# Substitutions in a minibinder against a Bacteroidaceae histidine kinase domain protein

The target is a Bacteroidaceae protein containing a histidine kinase dimerization/phospho-acceptor domain, and the sequence used may be only one domain of it.

Target sequence: MLNTLNSDVIARQKIMLTVTHELRTPLTAINGYGELLTQTEDEDKRIEYTQNIRQAAGRMTDIKNLTGSGNLVLGEITLTDDEGISEYAGYHLKLKSKKVTYTRALSDNSQYGTICLPFVPTSVADGQVTYYQVKKLGSNEITLVETDFEAGKPLFYQTSGTGDITFSAKSAAGVELVTIPATDSFMVGTMSVDTPTAGYFLKNGNIYPIANGVQVKVKSFRAYVKGQNDASQASVMSVNVARP

Starting binder, 63 residues: MIKLGFDDVEIYVSSGENDEDVIPVDISDKDFDEFYAFVLNSNKPGVSKKEIYDFLVKVLERQ

The two are predicted to dock like this:
Amino acid sequence: MLNTLNSDVIARQKIMLTVTHELRTPLTAINGYGELLTQTEDEDKRIEYTQNIRQAAGRMTDIKNLTGSGNLVLGEITLTDDEGISEYAGYHLKLKSKKVTYTRALSDNSQYGTICLPFVPTSVADGQVTYYQVKKLGSNEITLVETDFEAGKPLFYQTSGTGDITFSAKSAAGVELVTIPATDSFMVGTMSVDTPTAGYFLKNGNIYPIANGVQVKVKSFRAYVKGQNDASQASVMSVNVARP
Amino acid sequence: MIKLGFDDVEIYVSSGENDEDVIPVDISDKDFDEFYAFVLNSNKPGVSKKEIYDFLVKVLERQ
Repeated sequence: MLNTLNSDVIARQKIMLTVTHELRTPLTAINGYGELLTQTEDEDKRIEYTQNIRQAAGRMTDIKNLTGSGNLVLGEITLTDDEGISEYAGYHLKLKSKKVTYTRALSDNSQYGTICLPFVPTSVADGQVTYYQVKKLGSNEITLVETDFEAGKPLFYQTSGTGDITFSAKSAAGVELVTIPATDSFMVGTMSVDTPTAGYFLKNGNIYPIANGVQVKVKSFRAYVKGQNDASQASVMSVNVARP
Repeated sequence: MIKLGFDDVEIYVSSGENDEDVIPVDISDKDFDEFYAFVLNSNKPGVSKKEIYDFLVKVLERQ
């Protein structure tokens, strides 16, 4: 039994590097009670140790099911631009965590950007953020309209802040995360750094075609606008915000 | 009033001699519009990677 449990744990570690911390406690318990079993013939103690091993294995099975259909709630997830969603890639189920945070550094002149988060924030700089979706994509103008946040939805956002901005959520039942951007008619969200060769990127309030001769990296948890494959027929577009 | 600006991308160019040898387009917002207009100039028969690189270097030198 113990060797089988160790084999299952080892096989799973390759998939879930971020849950290694969560696995340490049940693995320590299995090894400890397993050692105690080798040292006693007291039937009541052996039953107790076996029950503890099964409970620990049950907890590890709950963690293991994160790659399948489990409902394991992690304690805390901290997302960064550098890693994007990479530690959680390969999840096909609803990942949950009691606390999720994401911090983005803004340049001195950045007031707006694009955003695509795997979770719905419940705290963001005390309501300084407004979200927009694309209403219309014209030849020289993109029209935005204010909308509510949705996890995985590629959006534009506006903030009055500078420096660092932190999006967070907490829930005892677990904050739900999605690891794949939602399909959208106008935009492509990023959960990790992407290097699109077609479309448009946003900089300084303008929407520029992705052109030959430059490499454009779109940062994690952002988005870019869909477009034609041939930048020679594309124009810089201005941003217009429609009234509701 | 709505302010729009984006810190969402990193942009790079190569010298044209080695596509792996890239430099960042790390220039002022004012100069970016000038630089990218040069990149998009569709009236030339194919703006080369070297021409884009050389233009960026000139912009960087005046930063």

The site combines an exposed strand edge, target Gln215 to Lys219, with a hydrophobic patch around target Phe201, Tyr208 and Val214. The binder's second strand pairs with the edge, and its first helix covers the patch.

All structures are computed, and every verdict on binding comes from a predicted score for the interface, not from a measurement. Each mutant is compared with the parent, the best design up to that point.

## The binder's first strand

Binder Phe6 has no stable contact with the target. What does Phe6Tyr do?

Prediction: The mutant ranks level with the parent, which is kept. Tyr6 only grazes target Ala105, Leu106, Ser107 and Lys219, so the added hydroxyl seems to find no useful partner.

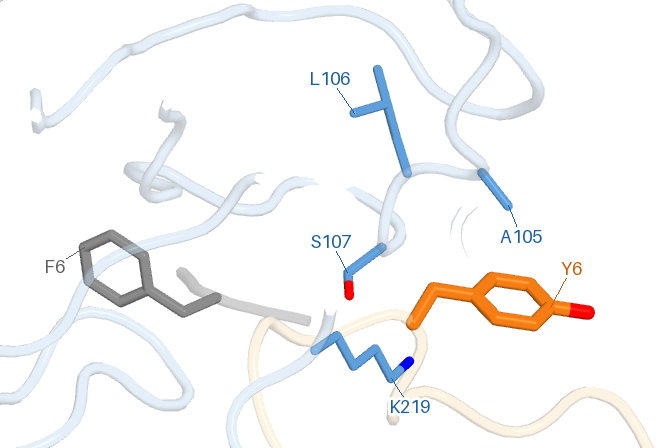
Phe6Tyr near target Ala105, Leu106, Ser107 and Lys219, with the old binder overlaid on the new pose (old side chain gray, new one orange, target residues blue). Dashes in these pictures mark polar contacts in a single prediction; the description keeps to bonds found in a majority of the models.

How does Phe6His, a smaller and more polar ring at the same spot, compare?

Prediction: Predicted affinity is essentially unchanged, and Phe6 stays. His6 rests against target Ala105, and binder Asn43 picks up target Asn212. These peripheral contacts apparently add little.

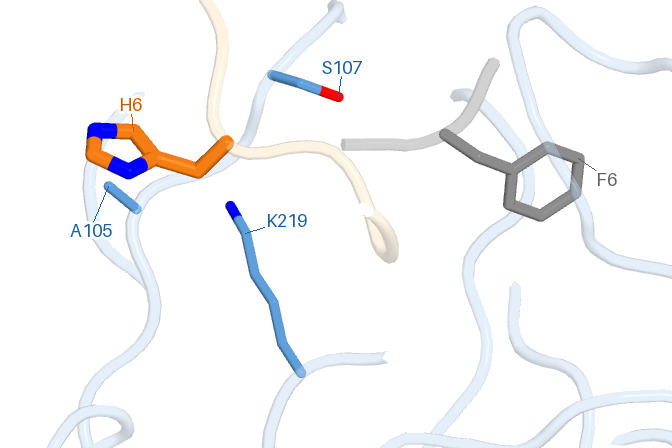
Phe6His near target Ala105, Ser107 and Lys219, with the old binder overlaid on the new pose.

## The first helix and the following loop

Binder Val47 lies in a loop, out of regular contact with the target. What follows from Val47Arg?

Prediction: The mutant ranks higher and becomes the parent. Arg47 makes no lasting target contact either, so contacts do not explain the gain. A charged side chain may suit this loop better than valine.

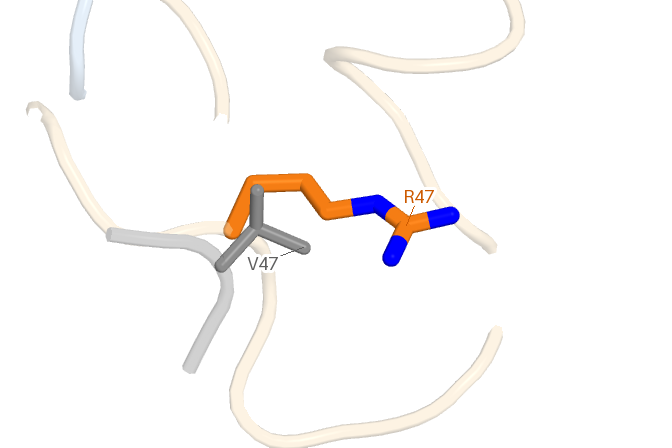
Val47Arg, with no target residue near enough to draw.

Binder Leu40, in the first helix, sits against target Pro209. How does Leu40Met fare?

Prediction: The two are comparable by the score, so Leu40 remains. Met40 keeps target Pro209 and reaches Val236, while binder Phe35 meets target Val214 and binder Tyr36 meets target Ala211. Either flexible methionine or branched leucine seems to cover the proline adequately.

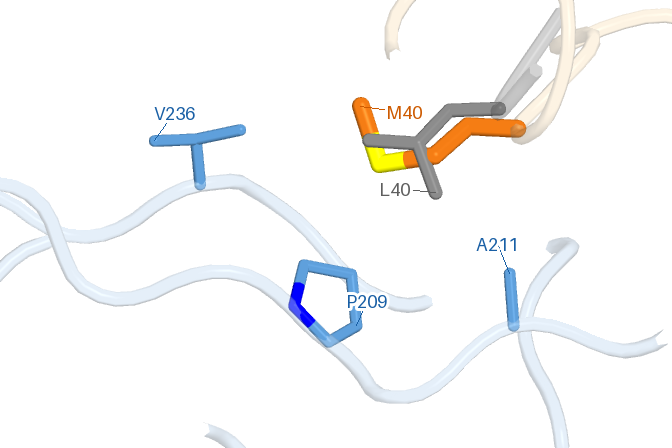
Leu40Met with target Pro209, Ala211 and Val236.

## The loop between the binder's strands

Binder Asp7 brushes target Ser107, Ser110, Lys219 and Arg222. What is the effect of Asp7Ser?

Prediction: The ranking hardly moves, and the substitution is dropped. Ser7 forms a backbone hydrogen bond to target Lys219. Despite the basic residues nearby, the negative charge looks dispensable in this parent.

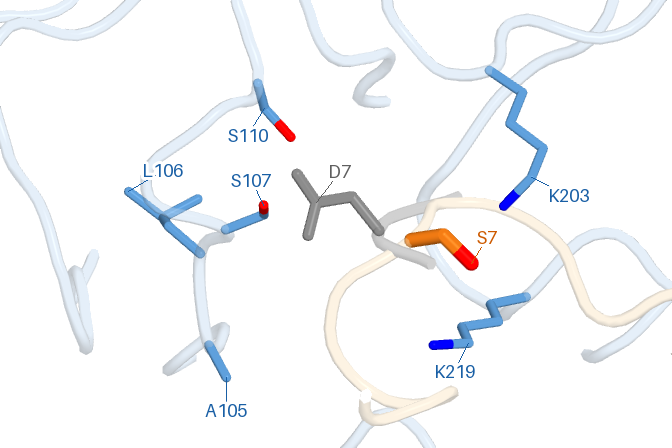
Asp7Ser with target Ala105, Leu106, Ser107, Ser110, Lys203 and Lys219.

What if that lightly engaged aspartate takes a large ring, as in Asp7Tyr?

Prediction: Binding is predicted to stay about the same, and Asp7 is retained. Tyr7 skims target Lys219 and Arg222, and binder Asp8 stops packing against target Thr114. With both small and large residues accepted, the position is probably not tightly enclosed.

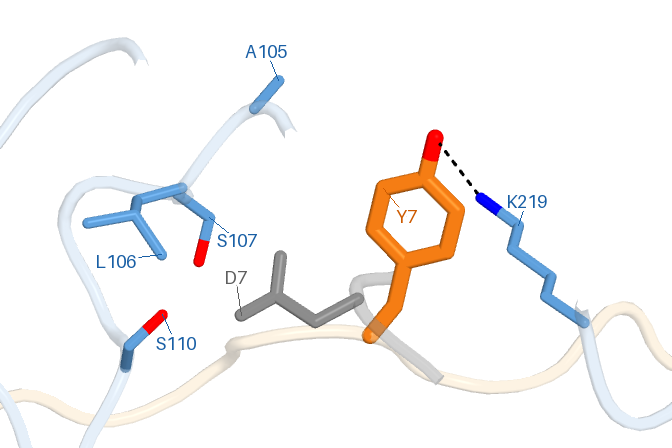
Asp7Tyr with target Ala105, Leu106, Ser107, Ser110 and Lys219.

## The helical face and its surroundings

Binder Lys44, in the loop after the first helix, has no persistent target contact. Where does Lys44Phe rank?

Prediction: It ranks alongside the parent and is not adopted. Phe44 also fails to settle on the target, so the ring adds no evident packing.

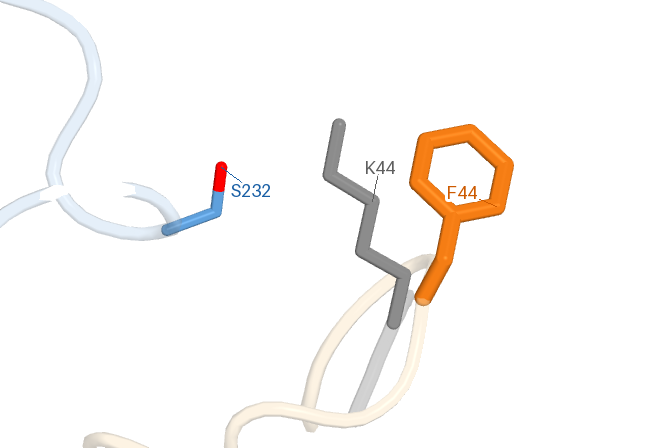
Lys44Phe near target Ser232.

Binder Phe32 lies against target Phe201, Lys203 and Tyr208. What happens with Phe32Arg?

Prediction: Predicted affinity holds about steady, and the parent stands. Of the three partners, Arg32 keeps only Lys203. Binder Phe6 now meets target Phe201, and binder Asp7 hydrogen-bonds to target Ser107 and touches Lys203. Meanwhile binder Asp8 loses its bond to the target Thr114 backbone, binder Ile11 leaves target Phe201, and binder Asp29 stops packing on target Asn204. Arginine's long aliphatic stem and these rearrangements may together offset the missing ring.

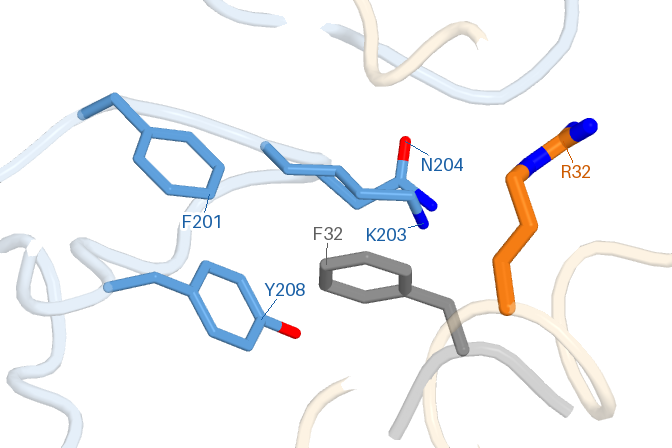
Phe32Arg with target Phe201, Lys203, Asn204 and Tyr208.

How does Phe32Asp fare against the same three target residues?

Prediction: The mutant is far inferior by the score, and Phe32 stays. No reliable pose emerges, so new contacts cannot be read. Unlike phenylalanine or arginine, aspartate offers almost no nonpolar surface, and it probably puts a poorly solvated charge by the aromatic patch, close to binder Asp29 and Asp33.

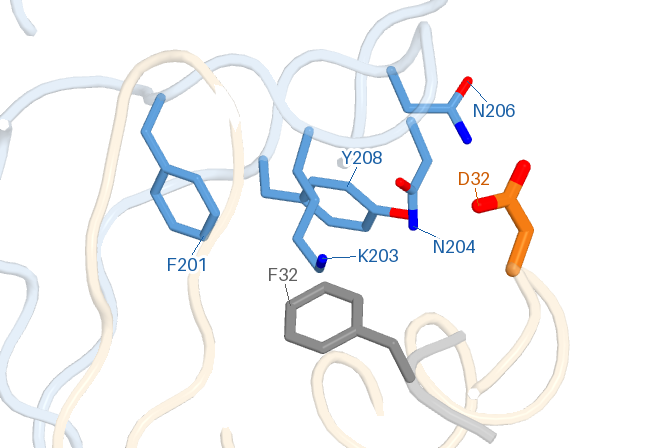
Phe32Asp overlaid on the parent's pose, with target Phe201, Lys203, Asn204, Asn206 and Tyr208.

Binder Asn41 is in the first helix but does not engage the target. What does Asn41Asp change?

Prediction: The rank is much the same, and Asn41 is kept. Asp41 stays clear of the target, although binder Phe35 gains contact with target Val214. The added charge presumably faces solvent.

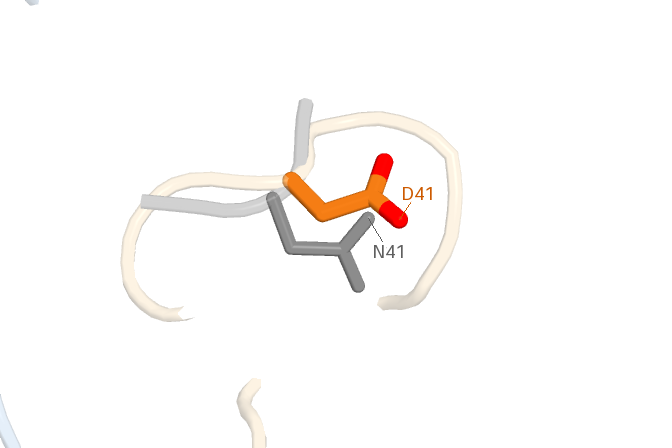
Asn41Asp, with no target residue within drawing range.

Binder Phe55, in the second helix, has no regular partner on the target. What is the result of Phe55Lys?

Prediction: Mutant and parent are roughly equal by the score, so the parent continues. Lys55 is also off the interface, which likely explains why so different a side chain matters so little.

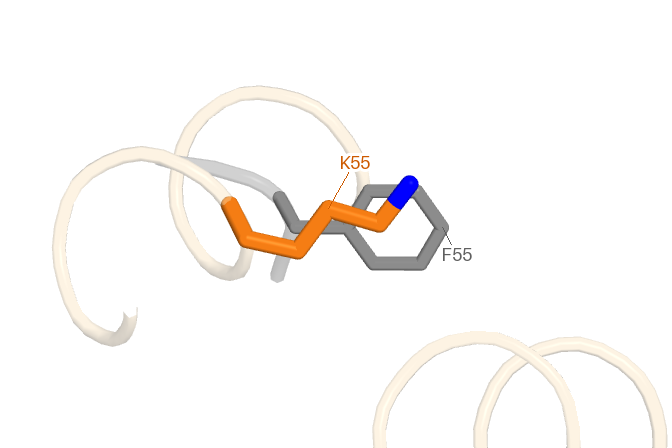
Phe55Lys, with no target residue close enough to show.

Binder Asp19 occupies a loop without a stable target contact. How does Asp19Glu compare?

Prediction: No clear change in binding is predicted, and Asp19 remains. Glu19 keeps the charge, and its extra methylene brings no lasting contact.

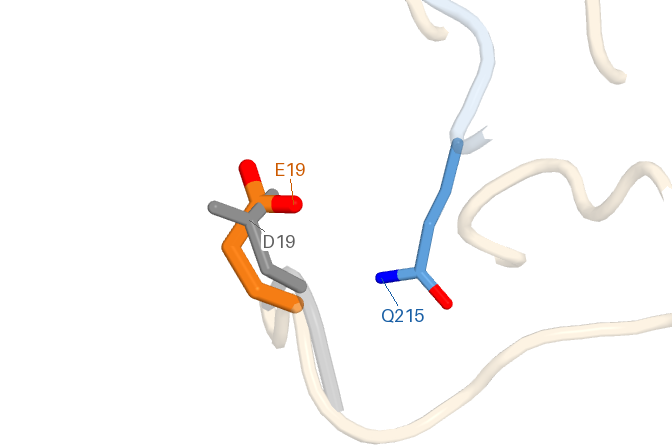
Asp19Glu near target Gln215.

## The rim of the interface

Binder Lys44 still has no consistent hold on the target. What does Lys44Ile do?

Prediction: The substitution is predicted to improve binding and joins Arg47 in the new parent. Ile44 itself has no stable target contact. Elsewhere, binder Asp7 hydrogen-bonds to target Ser107, binder Asp29 trades packing on target Asn204 for a salt bridge with Lys203, and binder Tyr36 loses target Val214.

Phenylalanine here makes no difference, so removing the charge or adding hydrophobicity is not explanation enough. Beta-branched isoleucine may restrain the loop and subtly reposition the binder.

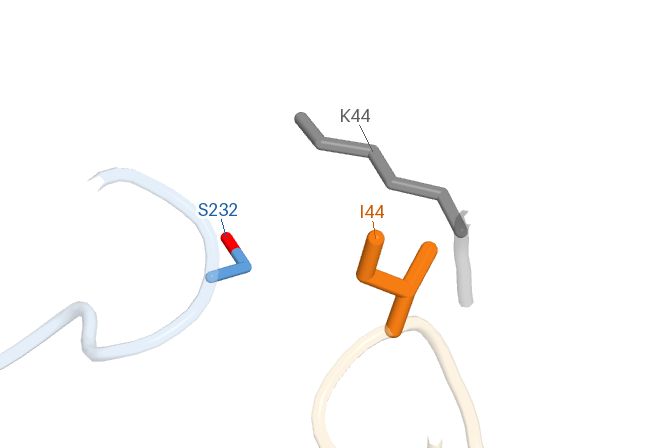
Lys44Ile near target Ser232.

Binder Asn43, at the end of the first helix, only grazes target Ser232. What comes of Asn43Ala?

Prediction: Predicted affinity decreases sharply, and Asn43 is retained. Ala43 has no regular target contact, and the pose shifts. Binder Asp7 loses its hydrogen bond and packing with target Ser107, and the backbone bond to target Lys219 passes from binder Phe6 to Asp7. Binder Asp29 packs against target Asn204 again, as does binder Tyr36 against target Val214.

So faint an original contact hardly accounts for the drop. Asparagine often caps helices or supports turns, and it may do such a job here.

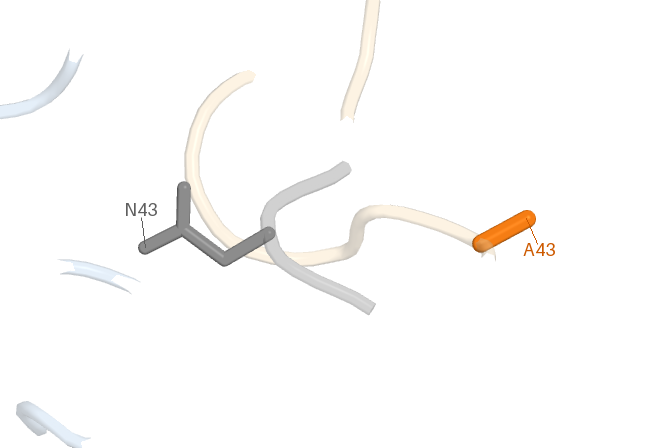
Asn43Ala, with the old binder overlaid on the new pose and no target residue near enough to draw.

Binder Asp8 forms salt bridges with target Arg104 and Arg222, hydrogen-bonds to target Thr114, packs against Thr114 and Arg222, and pairs its backbone with target Lys219. How does Asp8Glu rank?

Prediction: It ranks about even, so Asp8 stays. Glu8 keeps the bonds to target Arg104, Thr114 and Lys219 and adds packing with Gly113 and Leu202. It gives up target Arg222, and binder Phe32 loses target Phe201. The longer acid seems to exchange contacts without a net gain.

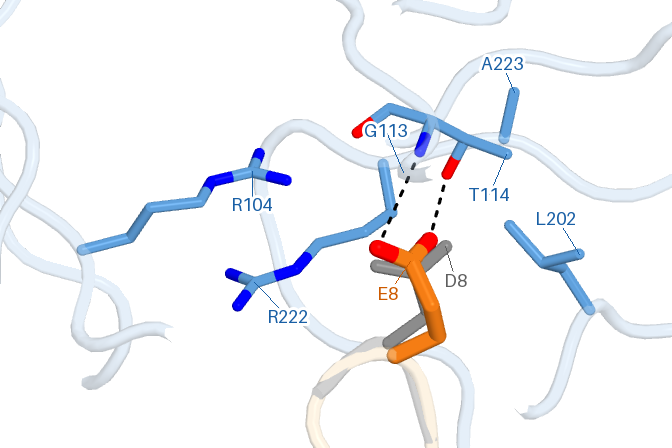
Asp8Glu with target Arg104, Gly113, Thr114, Leu202, Arg222 and Ala223.

## The whole interface

The best design is Val47Arg + Lys44Ile. It ranks far higher than the start, and its interface is predicted with confidence.

Final sequence: MIKLGFDDVEIYVSSGENDEDVIPVDISDKDFDEFYAFVLNSNIPGRSKKEIYDFLVKVLERQ

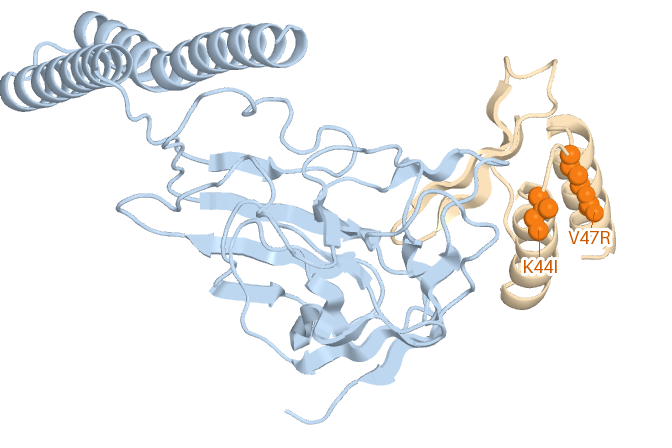
The final complex, with the target pale blue, the binder pale orange and the side chains that differ from the start as orange spheres.

The predictions favor a binder that pairs with the target's strand edge, here through backbone bonds from binder Asp8, Glu10 and Tyr12 to target Lys219, Lys217 and Gln215. Position 8 suits an acid facing target Arg104 and Thr114, and both aspartate and glutamate serve.

In the model, hydrophobic binder residues cover the adjoining patch: Val9 and Ile11 on target Phe201, Phe32 and Tyr36 on target Phe201 and Tyr208, Val39 on target Val214, and Leu40 on target Pro209. Binder Asp29 and Asp33 add polar bonds to target Lys203 and Tyr208. Of these positions only 32 and 40 are varied, so the other roles rest on the structure alone. Position 32 appears to need a large side chain with nonpolar surface, and position 40 accepts leucine or methionine.

Binder positions 6, 7, 19, 41 and 55 tolerate the substitutions tried. The predictions favor Ile44 and Arg47 in the loop after the first helix, although neither holds the target directly, and they argue against aspartate at 32 and alanine at 43.